The binder covers a patch of strands, loops and short helices on a DUF4431 domain-containing protein from Hyphomicrobium album. This surface includes hydrophobic side chains, a histidine-rich loop and several acidic residues. Every structure and outcome here reflects how a predictive model sees the interface, and none was measured in a laboratory.

Target sequence: MWRRGVGLLCALVMAAAPCAAQDACYAAGEDGAIAEGRLIERDDAIILKLPKPICLKGCEDSDNVPASGEIHVYALDDGLQKTLRSLIGKDVHLRGSFMGAHTQHHKAPIVMQVQEADEI

The starting design, an 88-residue helical minibinder: QPLSQGERSRREERRFAARVAPRIKAFVRRQGGDLTDEAVQAFTDALKPEFSDTQILFIEFLLDAIRARLIRARRAGAGERALPLVLQ

Backbone model:
């Protein structure tokens, strides 16, 4: 019927738009954020290469980042930092918090303080 | 029950913060809230023997966040109150 057909068409359009353009960005400073990708090493930094770029909504201490396919990752726990280094070259699942880069020492537009890391 | 990887990591983050927070607060107070790039570099260079490269990177991140908060507080009219408010 007409209203059923209109509902289906609207659902198709809305599904395509939200999937392509309107997903919420990750939030800077939020605990428990997840990122997956391949770890590489660049200039003494550990970089997570993402299969697709993400965006970051900033906060008081972080600017917005509209899109990045790379995340500079680190852990303040020395044991976990050693684990991250051992995972270079592998696909990983990371949990932690994001912030926008803001110093010369950050090697990607987004940085992640990692609290959990597992090989996929 | 043993701690998960995440729980151990957060514990070590707290231990690190306890070691570094007094040093950062004293430094920021001594600078009068004016964190020039030169002063920050000298401070972090002095800390390098005590902290890992990753930990030094994070200290620089914290100092940049503190600097930005001080600028915002002063623009909001806090005046001399900006430093105590940011360091709470």
């Amino acid at each position: 019927m007409w209203r059923r057909g209109v509902g289906l068409l609207c659902a198709l359009v809305m599904a395509a738009a939200p999937c392509a353009a309107q997903d919420a960005c990750y939030a800077a400073g939020e605990d428990g954020a997840i990122a997956e990708g391949r770890l590489i090493e660049r200039d003494d930094a550990i970089i997570l290469k993402l299969p697709k770029p993400i965006c970051l909504k900033g906060c008081e201490d972080s600017d917005n980042v509209p899109a990045s396919g790379e995340i500079h990752v680190y852990a303040l726990d020395d044991g976990l930092q050693k684990t991250l280094r051992s995972l270079i070259g592998k696909d990983v699942h990371l949990r932690g918090s994001f912030m926008g880069a803001h110093t010369q020492h950050h090697k990607a537009p987004i940085v992640m303080q990692v609290q959990e890391a597992d090989e996929i | 029950q043993p701690l998960s990887q995440g729980e151990r990591s957060r514990r070590e983050e707290r231990r690190f913060a306890a070691r570094v927070a007094p040093r950062i607060k004293a430094f920021v107070r001594r600078q009068g809230g004016d964190l020039t790039d030169e002063a920050v570099q000298a401070f972090t260079d002095a800390l390098k023997p005590e902290f890992s490269d990753t930990q030094i990177l994070f200290i620089e991140f914290l100092l940049d966040a503190i600097r930005a908060r001080l600028i915002r507080a002063r623009r909001a009219g806090a005046g001399e109150r900006a430093l105590p408010l940011v360091l709470q």

Each mutant is made from, and compared with, the parent sequence, meaning the best design so far. Residues belong to the binder unless marked as the target's.

## What do Glu60 to Ser and Asp64 to Ser do?

The mutant is predicted to bind far better and becomes the parent sequence. On helix 3, Glu60 hydrogen-bonded to target His105, whereas Ser60 bonds to target His106. Asp64 rested against target His102, which Ser64 only grazes. The binder shifts, bringing helix 2 onto the histidine loop. Shedding negative charge near an acidic surface may help, though neither mutation is tested alone.

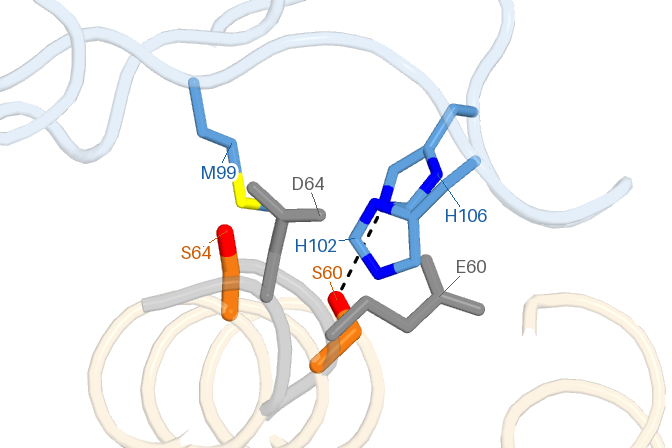
Glu60 to Ser and Asp64 to Ser near target Met99, His102 and His106, with the old binder overlaid on the new pose, old side chains gray, new ones orange and target residues blue. Each close-up shows one of several predicted models, with close polar atoms joined by dashes; the text goes by what most predictions agree on, which may be fewer bonds.

## What about Phe61 to Ile with Leu62 to Lys?

The predicted effect is strongly negative. Phe61 lay against target Ser97, Met99 and Gln113. Ile61 keeps Met99 but otherwise meets target Tyr74, His106 and Val111 as the binder moves. Lys62 loses leucine's faint contact with target Val13. A branched side chain may be a poor substitute for the flat ring.

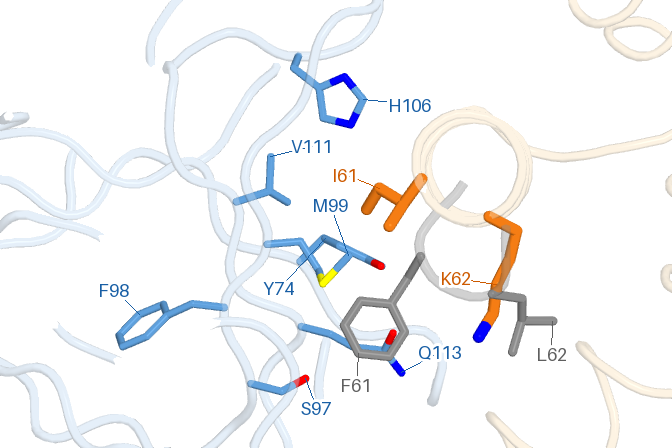
Phe61 to Ile and Leu62 to Lys, with target Tyr74, Ser97, Met99 and Gln113.

## How do Arg14 to Tyr and Val40 to Gln fare?

By the model, this mutant is much less likely to bind. Both old residues hardly reached the target, while Tyr14 meets target Leu9 and Gln40 hydrogen-bonds to target His102. However, Ser9 and Ser60 lose their hydrogen bonds, so the new contacts may come at the expense of better ones.

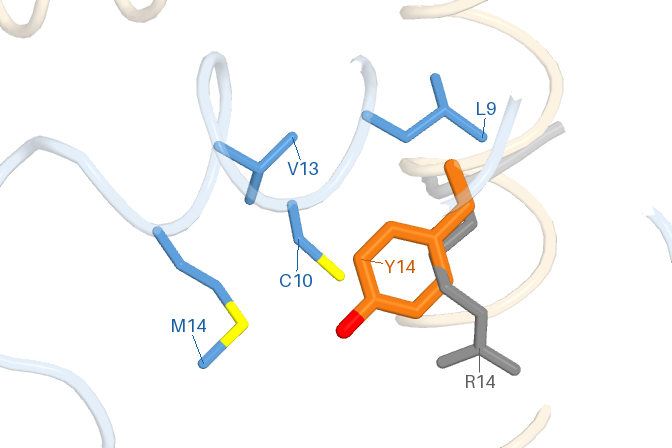
Arg14 to Tyr, with target Leu9, Cys10 and Val13.

## What follows from Phe61 to Glu and Leu87 to Ile?

Predicted binding is far worse. Glu61 leaves the ring's site for target Thr103, His105 and His106, and helix 2 loses contacts with that loop as the pose changes. A carboxylate probably cannot replace the ring's packing. Ile87 gives up only a marginal contact with target Leu8.

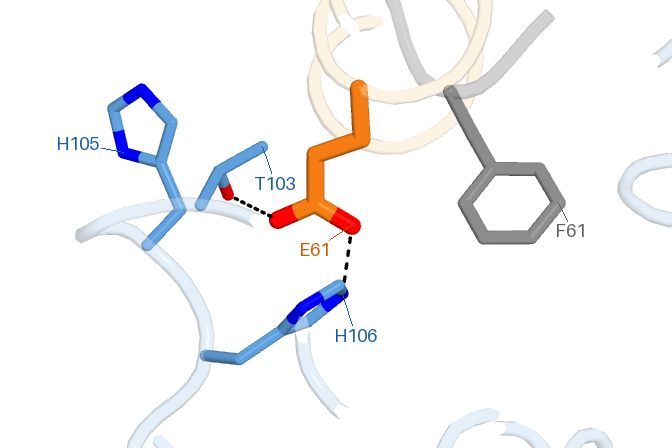
Phe61 to Glu near target Thr103, His105 and His106, with the old binder overlaid on the new pose.

## Do Asp37 to Tyr and Ser64 to Asn matter?

The predicted effect is neutral, so the parent sequence stays. Tyr37, on helix 2, keeps aspartate's contact with target His102 and adds target Thr103. Asn64 sits more firmly against that histidine than serine did, without evident benefit.

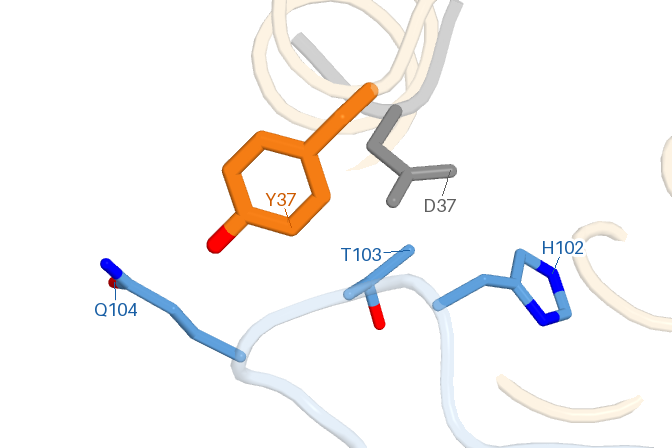
Asp37 to Tyr, with target His102, Thr103 and Gln104.

## What comes of Phe16 to Leu and Leu87 to Ala?

This mutant is predicted to bind worse. Leu16, on helix 1, still meets target Leu76, but Arg10 and Glu13 no longer pack against target Gln115. The smaller side chain may seat the helix differently, although the loss of Leu87's light touch on target Leu8 could also contribute.

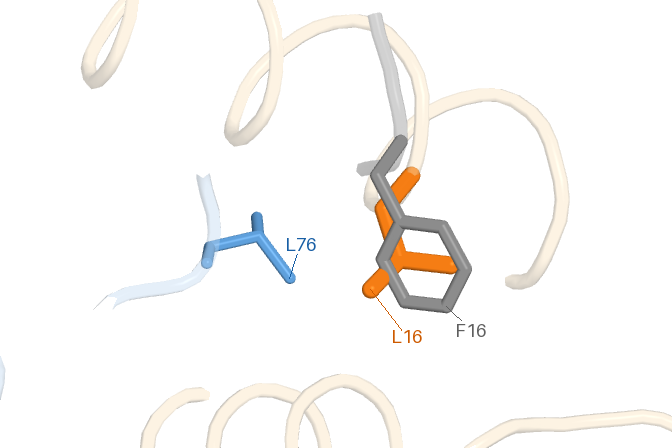
Phe16 to Leu beside target Leu76.

## And Ala18 to Gln with Ala68 to Arg?

The model finds binding about as likely as before. Gln18 reaches target Val6, where alanine had no lasting contact. Arg68 keeps alanine's contact with target Cys59, adding target Ala28 and a salt bridge to target Asp63. The added contacts do not translate into a gain.

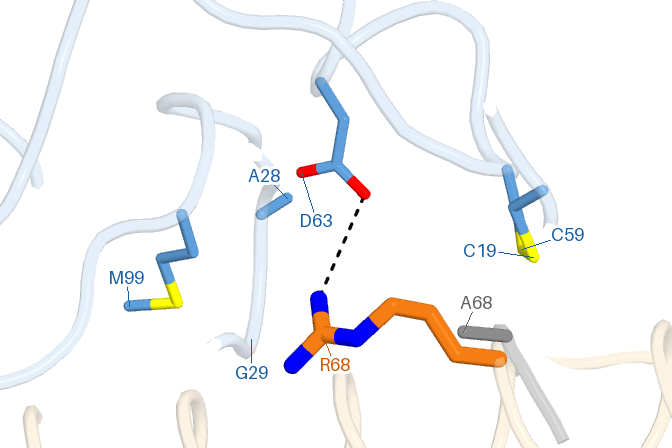
Ala68 to Arg, with target Ala28, Cys59 and Asp63.

## What happens with Asp45 to Gln and Phe61 to Ile?

The mutant is predicted to bind far worse. Gln45 loses aspartate's hydrogen bond to target His105. Ile61 again abandons target Ser97 and Gln113, and the shifted binder loses Glu13's bond to target Gln115. This repetition points toward the missing ring, though the mutation at 45 may share the cost.

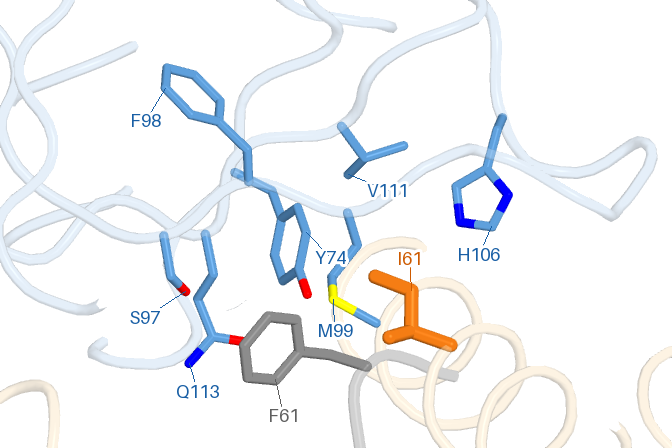
Phe61 to Ile, with target Tyr74, Met99, Val111 and Gln113.

## How about Glu12 to Ile and Ile66 to Phe?

Predicted binding hardly changes. Ile12 retains glutamate's contact with target Asp77 and adds target Leu76, while Phe66 loses isoleucine's contact with target Leu12. Either both changes are minor or they offset each other.

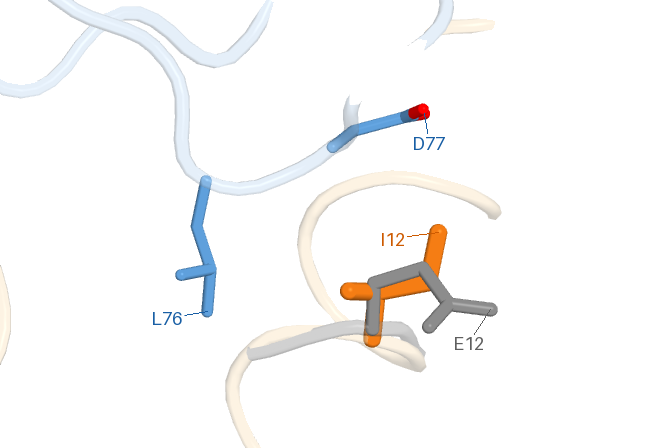
Glu12 to Ile beside target Leu76 and Asp77.

## What do Ile66 to Arg and Leu87 to Phe bring?

Their predicted effect is negative. Neither new residue holds on to the target, where the old ones touched target Leu12 and, faintly, Leu8. Asp37 also leaves target His102. Phe66 lost the same leucine contact without an overall penalty, so that loss alone is an unlikely explanation.

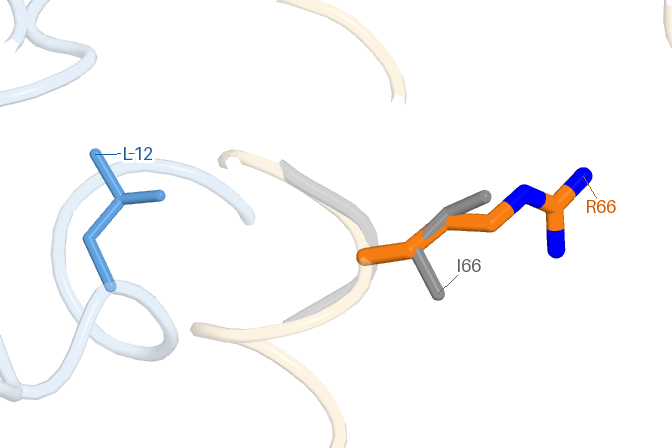
Ile66 to Arg, with target Leu12.

## What results from Asp37 to Asn and Ser60 to Glu?

The model rates this mutant more likely to bind, and it becomes the parent sequence. Asn37 keeps the contact with target His102 without aspartate's charge. Ser60 bonded only to target His106, whereas the restored Glu60 packs against and hydrogen-bonds to target Thr103, His105 and His106. Its longer reach seems to suit the loop in this pose, which suggests that removing Asp64 was the useful part of the first mutant.

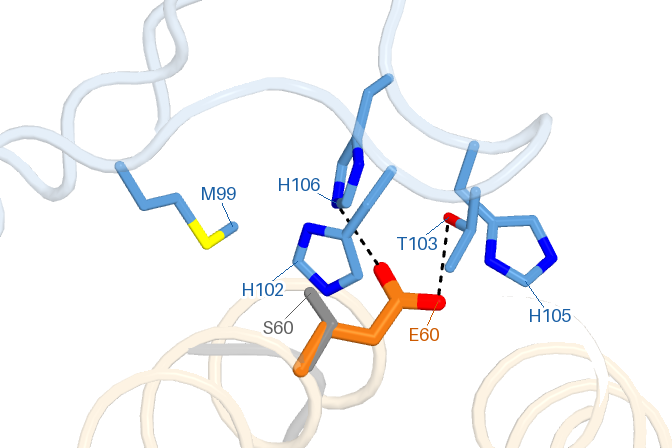
Ser60 to Glu, with target Thr103, His105 and His106.

## Where do Asn37 to Glu and Phe58 to Leu lead?

The predicted effect is strongly negative, and the model cannot place the binder reliably. Asn37 had touched target His102, and Phe58 lay against target Leu76 and Gln113. Leucine may underfill that space, but the longer, charged Glu37 could also be responsible.

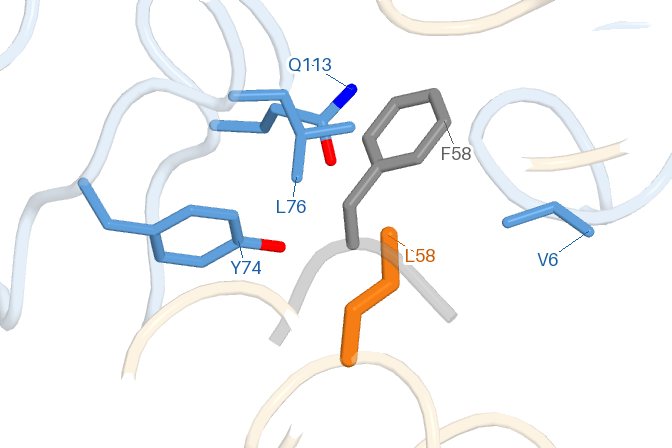
Phe58 to Leu, with target Tyr74, Leu76 and Gln113.

## What changes with Ser9 to Ala and Ile71 to Thr?

The mutant is predicted to bind about equally well. Ala9 still meets target Gln115 but lacks the hydroxyl that bonded to its backbone. Thr71 stays on target Cys59 and trades packing against target Glu60 for a hydrogen bond, possibly compensating.

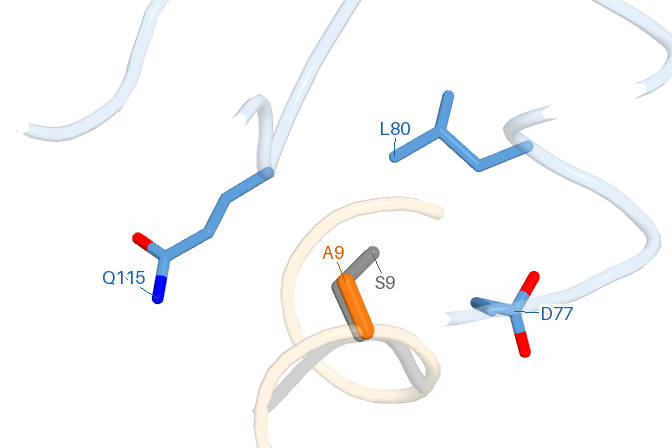
Ser9 to Ala, with target Asp77, Leu80 and Gln115.

## What about Ile56 to Pro and Ser64 to Phe?

Binding is about as likely as before, by the model. Pro56 loses isoleucine's contact with target His105. Phe64 settles against target Ala28 and Met99, where serine only brushed the surface, so this position appears to have room for a large uncharged side chain.

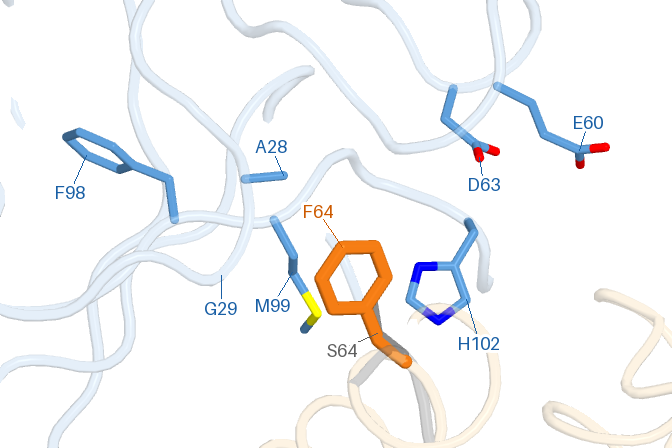
Ser64 to Phe, with target Ala28, Met99 and His102.

## How do Phe61 to Trp and Arg75 to Glu fare?

There is little predicted effect. Trp61 preserves phenylalanine's contacts with target Ser97, Met99 and Gln113, and adds a hydrogen bond to the last. This supports the idea that the site favors an aromatic ring. Glu75 loses just a glancing contact with target Cys59.

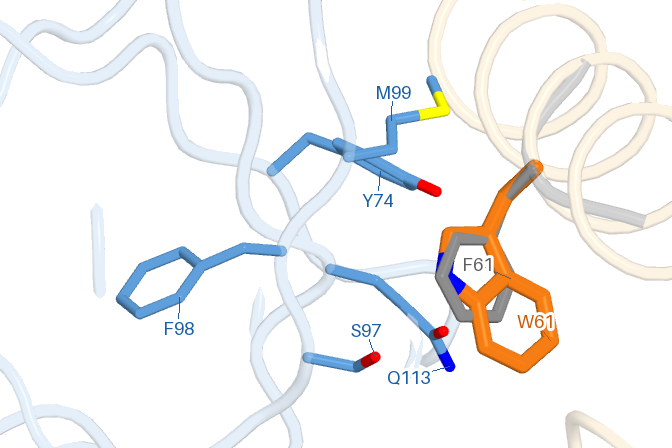
Phe61 to Trp, with target Ser97, Met99 and Gln113.

## Do Glu12 to Tyr and Ile71 to Ala make a difference?

Predicted binding stays roughly level. Tyr12 covers target Leu76 and Asp77 as glutamate did, and Ala71 keeps target Cys59 while losing target Glu60. Both positions seem to accept varied side chains.

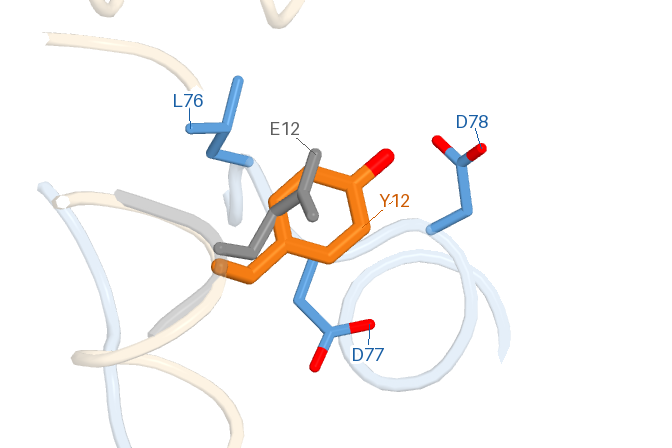
Glu12 to Tyr beside target Leu76, Asp77 and Asp78.

## What follows from Gln41 to Leu and Gln55 to Lys?

This mutant is far less likely to bind, by the model, which finds no dependable arrangement for it. Gln41 had hydrogen-bonded to the backbone of target Gln104, something leucine's side chain cannot do. Gln55 had rested on target Leu76, where a charge may be unwelcome. Either could explain the drop.

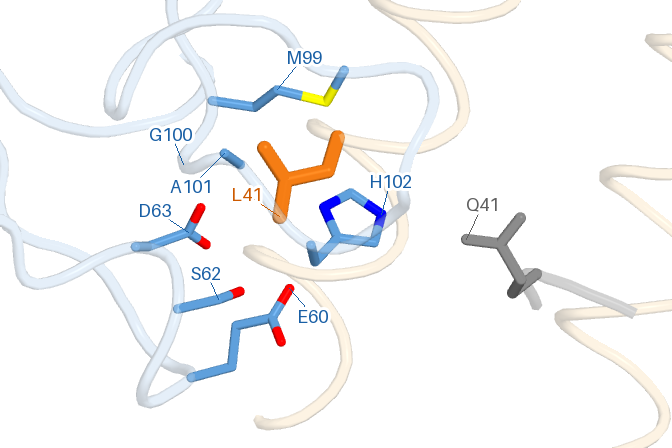
Gln41 to Leu, overlaid on the parent's pose, with target Met99, Ala101 and His102.

## What happens with Ile56 to Tyr and Arg67 to Tyr?

Predicted binding is much worse, and the binder's position becomes uncertain. Ile56 had touched target His105, and Arg67 formed a salt bridge with target Glu60. Since Pro56 was tolerated without the histidine contact, the lost positive charge or tyrosine's bulk is the likelier cause.

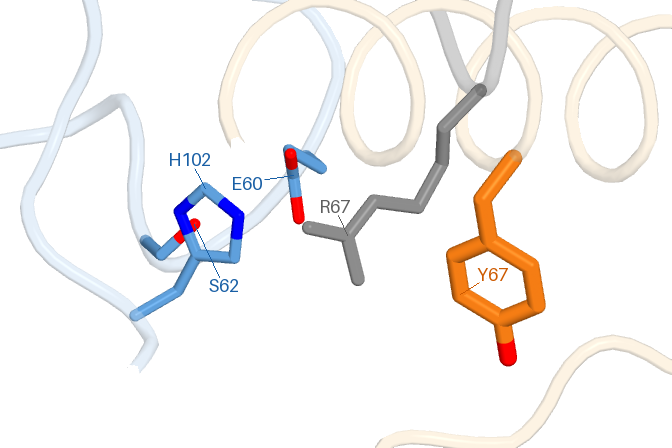
Arg67 to Tyr, overlaid on the parent's pose, with target Glu60, Ser62 and His102.

## What does this target want from a binder?

The best design carries Asp37 to Asn and Asp64 to Ser, with Glu60 restored. It is predicted to bind far better than the starting design, with a confidently modelled interface.

Its sequence: QPLSQGERSRREERRFAARVAPRIKAFVRRQGGDLTNEAVQAFTDALKPEFSDTQILFIEFLLSAIRARLIRARRAGAGERALPLVLQ

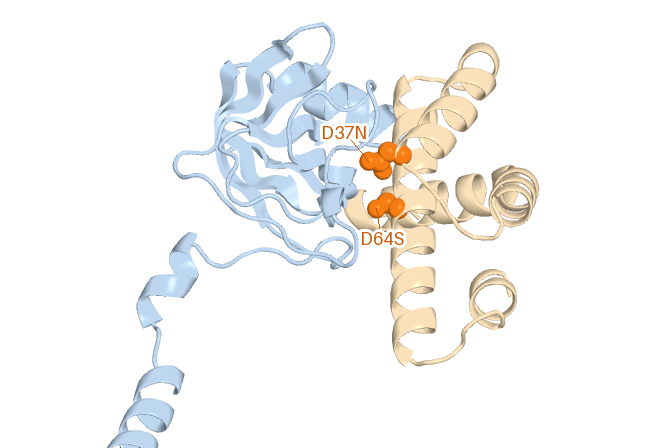
The final complex, with the target pale blue, the binder pale orange and side chains that differ from the start as orange spheres.

Although every mutant pairs two mutations, the predictions favor a recognizable pattern. Position 61 suits an aromatic ring, Phe or Trp, against target Ser97, Met99 and Gln113. Phe16 and Phe58 on target Leu76 appear worth keeping, as does Glu13, which hydrogen-bonds to target Gln113 and Gln115.

At the target's histidine loop, the predictions favor polar partners: Asn37, Gln41, Asp45 and Glu60. Beside the target's acidic Glu60 and Asp63, they favor a positive Arg67 and an uncharged residue at 64. Positions 12 and 71 look flexible in their requirements.

The model's results argue against Ile or Glu at 61, smaller replacements for the other interface phenylalanines, and new peripheral contacts that cost existing hydrogen bonds.